Interviewer: The nanobody covers a patch of strands and neighbouring helix on a Bacillota protein, the type I restriction enzyme R protein N-terminal domain-containing protein.

The target sequence is MSVLRNFEYYKEEIELALIQNAGVEIELYSIVASMIRESQNTSPLSIRDVSARRKSDISMKFYGQAGFPDFVVLAREKDSNAKLYGCIEVKMPTVSLDGNDEQLNGHIQSFKKVLYTNGIRWIFFENDIKNVLFDIELGDINKSQILWKSQKYWDDLLRCMDQIKWDL

The starting nanobody is EVQLLESGGGEVQPGGSLRLSCAASGFFFFAFPMSWYRQAPGKQREWVSHIGFYGSTKYAESVKGRFTISRDNAKNTLYLQMSSLRAEDTAVYYCARLRPGLGPDGLVWGQGTLVTVKP

How do they meet?

Designer: Every structure and binding outcome here is predicted rather than measured. Numbering is sequential along each chain, with no antibody scheme. The binder's CDR1 phenylalanines lie across target strand residues L133 to D135 and the helix around C160. CDR2 sits by target K152 and Y153, and CDR3 by target R121, V132 and D135.

Interviewer: Is Y54D a stronger binder, a weaker one, or no different?

Designer: Much stronger, by prediction. The CDR2 tyrosine rests against target K152 and Y153, whereas aspartate only grazes K152. Binder V2, in the framework, also gains packing and a hydrogen bond with target N131. An acid may suit the nearby lysine better than a ring does, though no salt bridge appears. This mutant becomes the incumbent, the design that further changes build on.

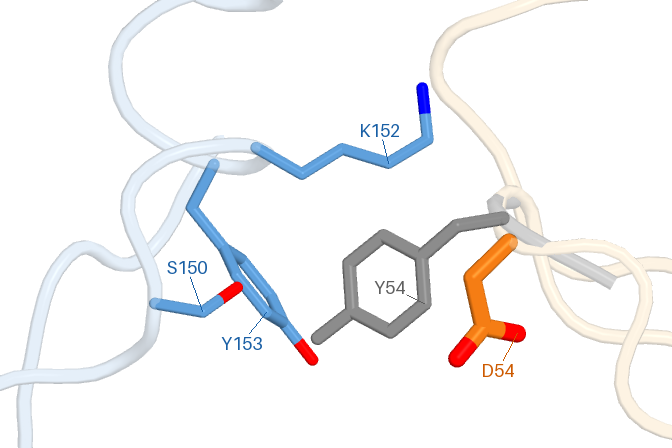
Y54D, with the old side chain gray, the new one orange, and target S150, K152 and Y153 blue. These views use one predicted model apiece and draw its polar contacts as dashes; the description keeps to bonds found in a majority of the models.

Interviewer: Does F28L damage the interface?

Designer: Yes, predicted binding suffers. Leucine keeps this CDR1 position's backbone hydrogen bond to target L133 and still touches L133, F134, C160 and Q163, but binder V2 lets go of target N131. The smaller side chain probably fills this largely hydrophobic site less well.

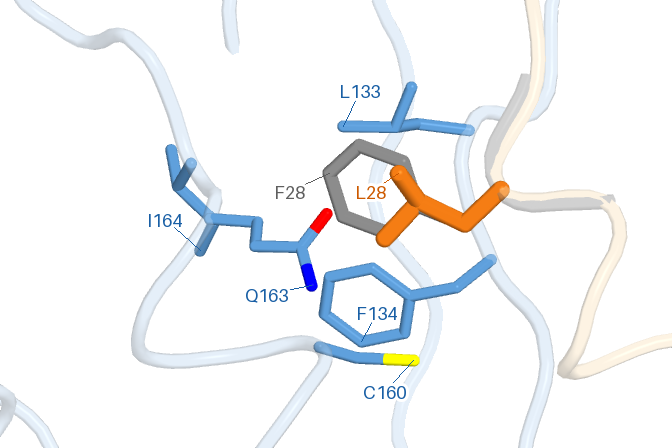
F28L among target L133, F134, C160, Q163 and I164.

Interviewer: Tell me if P100Y compromises binding.

Designer: It does, in the model. The CDR3 proline lies against target D135 and E137, with its backbone hydrogen-bonded to target R121. Tyrosine makes no lasting contact, so proline's rigidity may be what holds the loop in place.

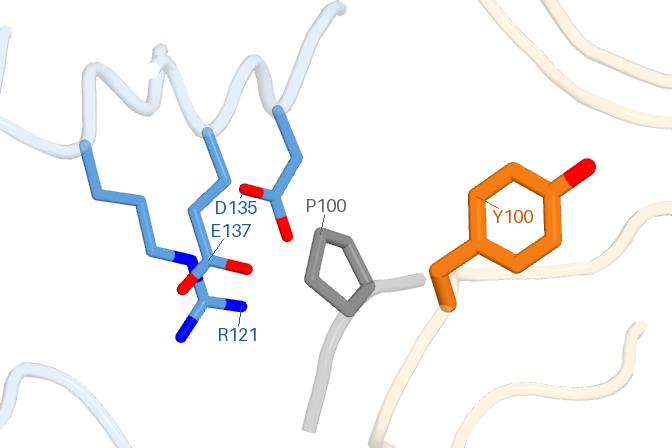
P100Y beside target R121, D135 and E137.

Interviewer: Does A31Y make the binder stick better?

Designer: No, it is predicted to bind far worse. The CDR1 alanine just brushes target I136 and C160, and with tyrosine the binder cannot be placed reliably. There may be no room for a ring, but I have no new contacts to confirm that.

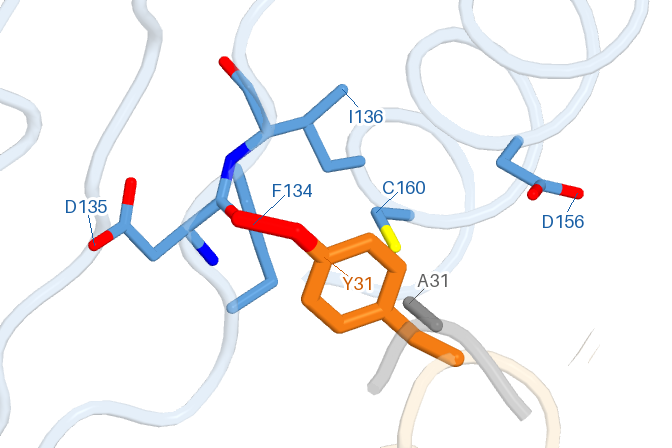
A31Y near target F134, I136, D156 and C160.

Interviewer: Where does G101F fall: stronger, weaker or unchanged?

Designer: Much weaker, as computed. Glycine in CDR3 hardly reaches target D98. Phenylalanine contacts target D98, F125, I129 and V132, and forms a backbone hydrogen bond with target G99. However, binder R99 loses its salt bridge to target D135, and binder P100 its bond to target R121. The new packing seems to pull the loop off its existing partners.

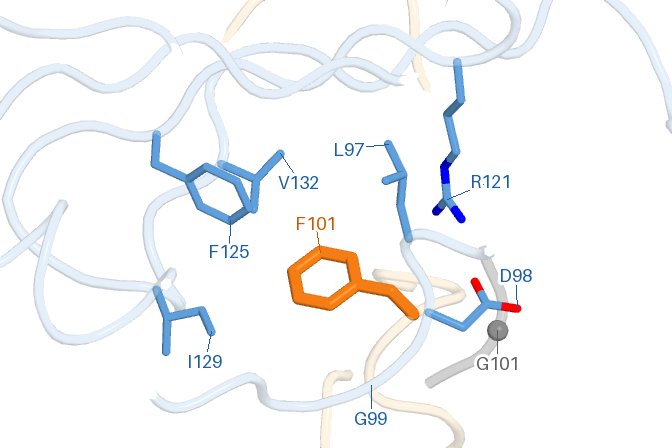
G101F, with the old binder laid onto the new pose, near target D98, G99, F125, I129 and V132.

Interviewer: Would F30Y harm the interface?

Designer: No, binding is expected to hold about level. Both CDR1 rings lie against target R159, C160 and Q163. Tyrosine gives up packing with target D156 and adds a hydrogen bond to Q163, apparently an even trade. The incumbent keeps F30.

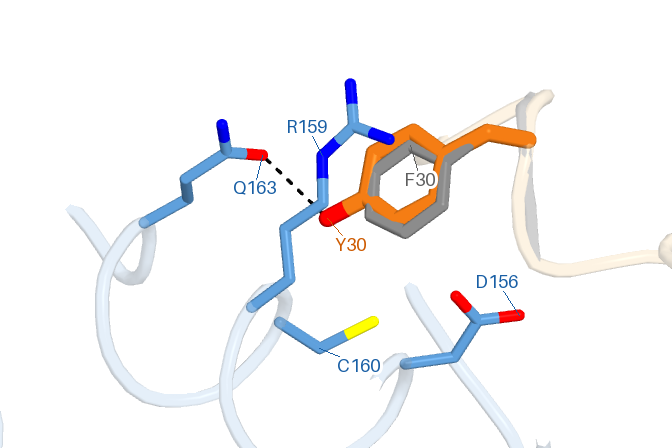
F30Y against target D156, R159, C160 and Q163.

Interviewer: Is binding compromised by F32Y?

Designer: Yes, severely, according to the prediction. This CDR1 phenylalanine covers target L133, F134 and D135, and the mutant has no dependable docked arrangement. The added hydroxyl may crowd the strand or be buried without a partner.

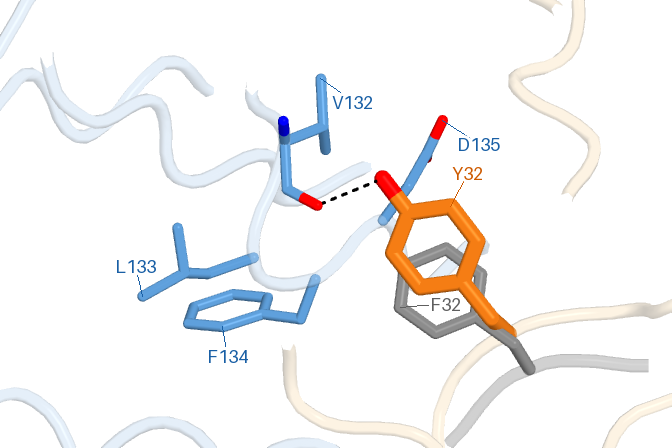
F32Y alongside target V132, L133, F134 and D135.

Interviewer: Does D54F improve the grip?

Designer: No, the modelled grip is far weaker. Aspartate's light touch on target K152 gives way to a ring against K152 and Y153. Meanwhile binder V2, F28 and P100 lose packing with target N131, L133 and E137, respectively. An aromatic group here may shift the whole binder unfavorably.

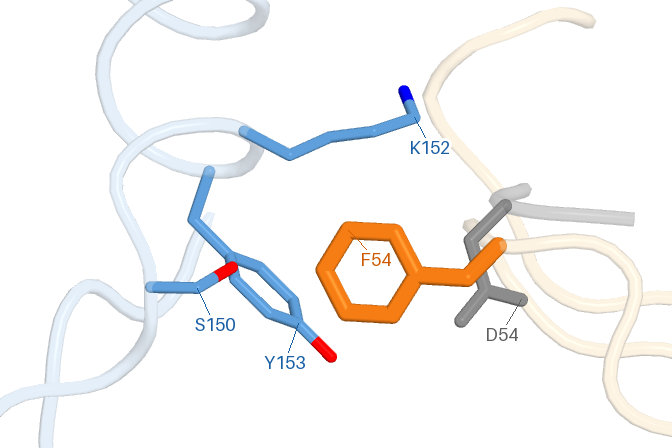
D54F next to target S150, K152 and Y153.

Interviewer: Sort F30K for me: stronger, weaker or the same?

Designer: Far weaker, by prediction. Phenylalanine lies along the target helix at D156, R159, C160 and Q163, while the lysine mutant finds no convincing placement. Since tyrosine is tolerated, I infer that the site prefers a ring, and a positive charge near target R159 may add to the cost.

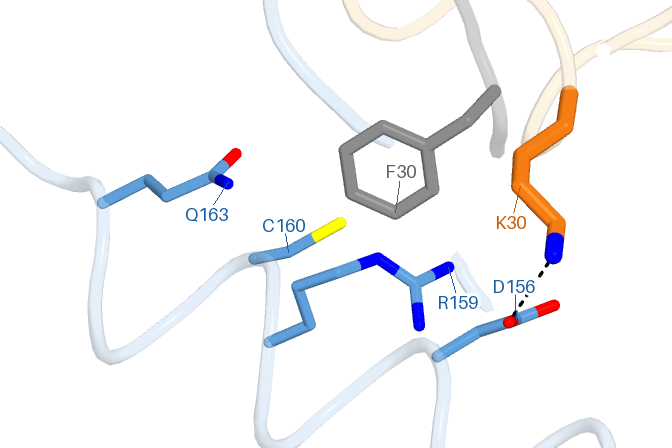
F30K with target D156, R159, C160 and Q163.

Interviewer: Can you say whether F28K damages the interface?

Designer: Yes, computed binding suffers greatly. Phenylalanine nestles among target L133, F134, C160 and Q163, but lysine yields no trustworthy complex. Burying a charge among those mostly nonpolar neighbours is probably too costly.

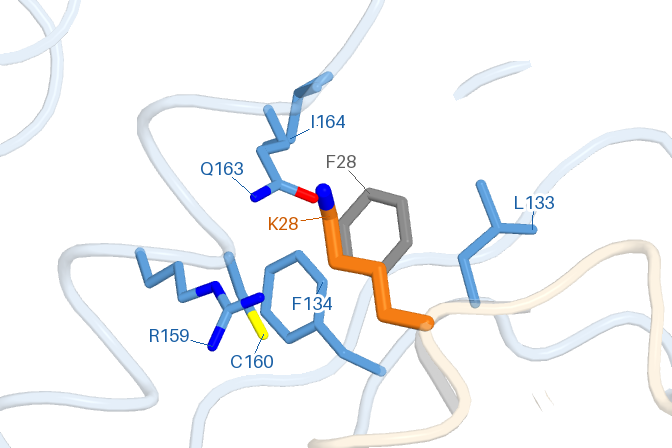
F28K, laid onto the earlier design's pose, near target L133, F134, C160 and Q163.

Interviewer: Tell me whether F28W compromises binding.

Designer: Yes, the predicted loss is large. Tryptophan retains phenylalanine's contacts and also reaches target I164. Yet binder V2 parts from target N131, and binder F27 from target L133, so the bigger ring may lever its neighbours away. Phenylalanine seems to fit better than either the smaller or the larger hydrophobic replacement.

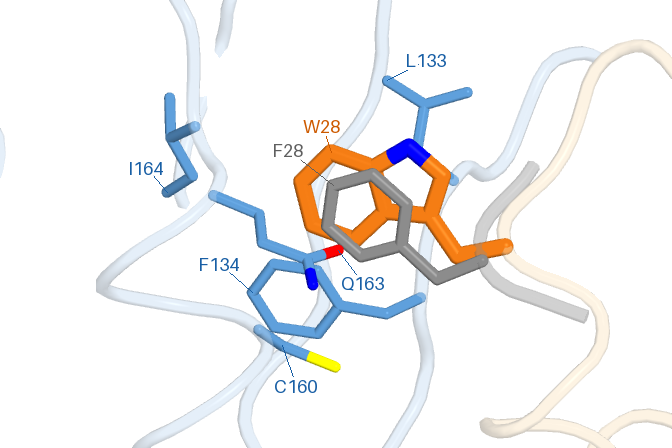
F28W amid target L133, F134, C160, Q163 and I164.

Interviewer: Does G101R help the binder hold on?

Designer: Yes, it improves predicted binding. Where glycine only skims target D98, arginine packs against D98 and E137 and forms salt bridges with target E137 and D140. Its long, positive side chain appears to reach this acidic patch without disturbing the rest of CDR3. The incumbent is now Y54D/G101R.

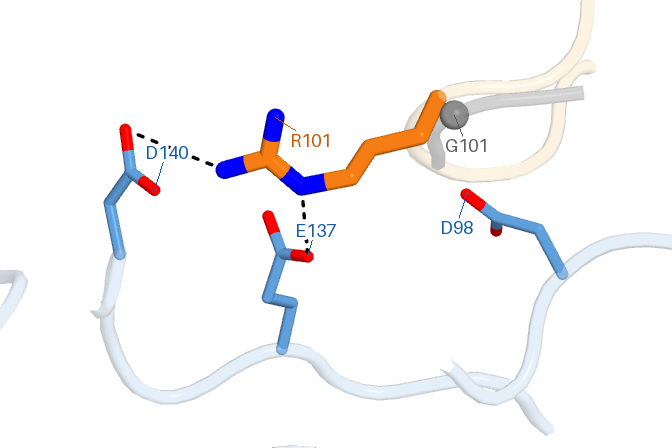
G101R with target D98, E137 and D140.

Interviewer: Which bin takes F53S: stronger, weaker or unchanged?

Designer: Stronger, in the model. The CDR2 phenylalanine leans on target K152, Y153 and D156. Serine drops that packing and hydrogen-bonds through its backbone to K152, while binder F30 loses touch with target Q163. A small residue may let the loop settle better against the helix. The incumbent becomes F53S/Y54D/G101R.

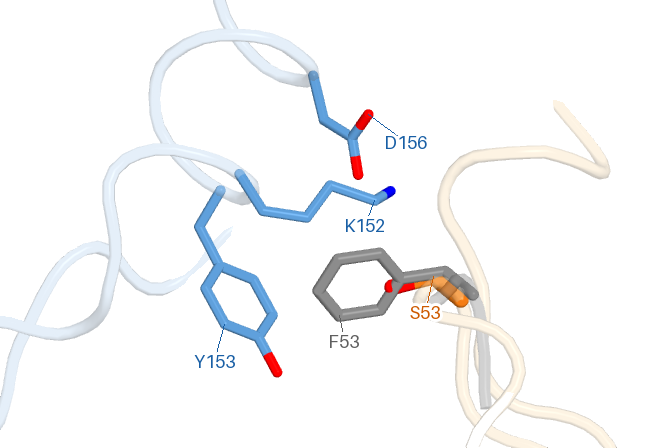
F53S beside target K152, Y153 and D156.

Interviewer: On that background, does D54Y hurt the interface?

Designer: Yes, binding is expected to suffer. Aspartate now rests against target K152. Tyrosine packs and hydrogen-bonds with both K152 and target D156, and binder F30 regains target Q163 but loses D156. Binder S53 also loses its bond to K152, and binder R101 comes close to the like charge of target R121. Again, a ring's local gains seem outweighed elsewhere, so D54 stays.

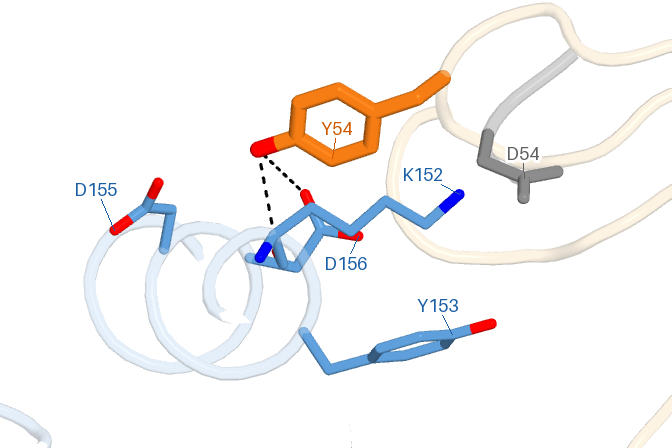
D54Y near target K152, Y153, D155 and D156.

Interviewer: Does G26Y compromise binding?

Designer: No, predicted binding is about the same. The CDR1 glycine sits at the fringe of target N131 and L133, and tyrosine merely brushes L133. The ring probably has little to engage, and the incumbent keeps glycine.

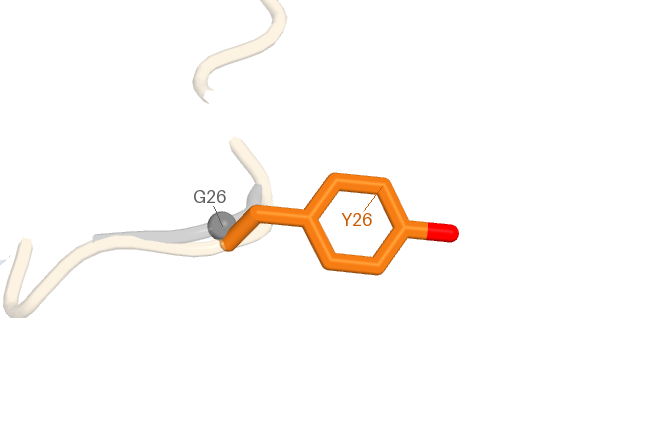
G26Y, with no target residue close enough to be drawn.

Interviewer: Would F32V make the binder stick more tightly?

Designer: No, modelled binding is much worse. Phenylalanine spans target L133, F134 and D135, whereas valine has no consistent contact. Binder R99 also loses its salt bridge to D135, and binder P100 its packing with target E137. Valine looks too short to reach the strand, and the ring may also help position CDR3.

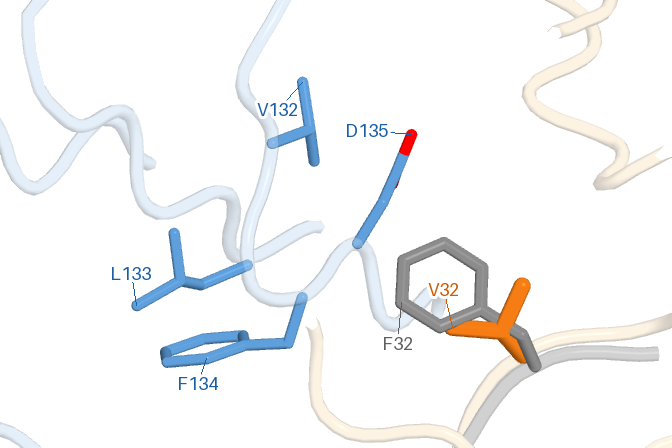
F32V by target V132, L133, F134 and D135.

Interviewer: Is R101Y stronger, weaker or no different?

Designer: Far weaker, as computed. Arginine's salt bridges to target E137 and D140 disappear. Tyrosine instead lies against target L104, I123, F125 and I129 and hydrogen-bonds to the backbone of target L97. Binder F28 and R99 lose packing with target L133 and V132, respectively. Like phenylalanine here, it seems drawn toward a hydrophobic site at the expense of the existing interface.

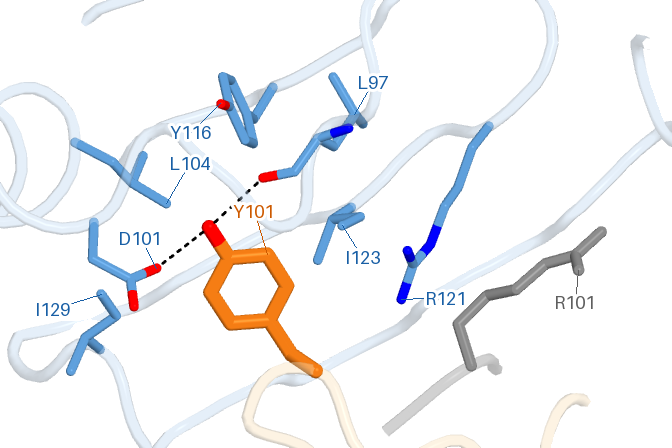
R101Y, with the old binder laid onto the new pose, near target L97, L104, I123 and I129.

Interviewer: Which design ranks highest overall?

Designer: F53S/Y54D/G101R, which is predicted to bind far better than the start and has a confidently modelled interface.

Its sequence is EVQLLESGGGEVQPGGSLRLSCAASGFFFFAFPMSWYRQAPGKQREWVSHIGSDGSTKYAESVKGRFTISRDNAKNTLYLQMSSLRAEDTAVYYCARLRPRLGPDGLVWGQGTLVTVKP

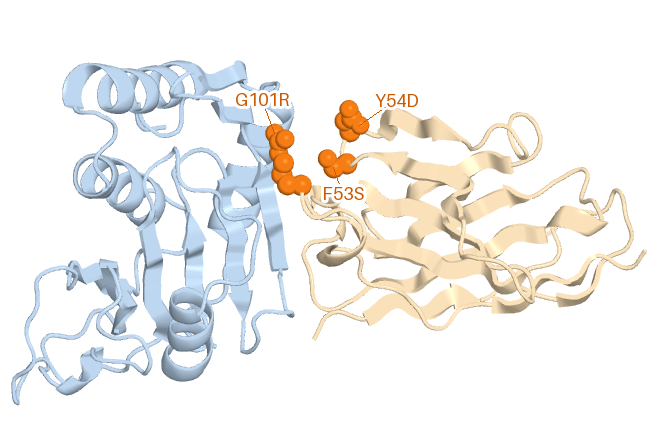
The whole final complex, with the target pale blue, the binder pale orange, and side chains that differ from the start as orange spheres.

Interviewer: What does this target want from a binder?

Designer: The predictions favor an aromatic CDR1 over target L133, F134 and C160. That means phenylalanine at binder positions 28 and 32, phenylalanine or tyrosine at 30, and a small residue such as alanine at 31. In CDR3 they favor keeping R99 paired with target D135, proline at 100, and arginine at 101 facing target E137 and D140. In CDR2 they prefer serine at 53 and aspartate at 54, small polar residues beside target K152.

They argue against lysine at binder positions 28 or 30, resizing the side chains at 28 or 32, and aromatic rings at 31, 53, 54, 100 or 101. Extra contact at one position is a poor bargain in these models when it displaces the contacts that CDR1 and CDR3 already make.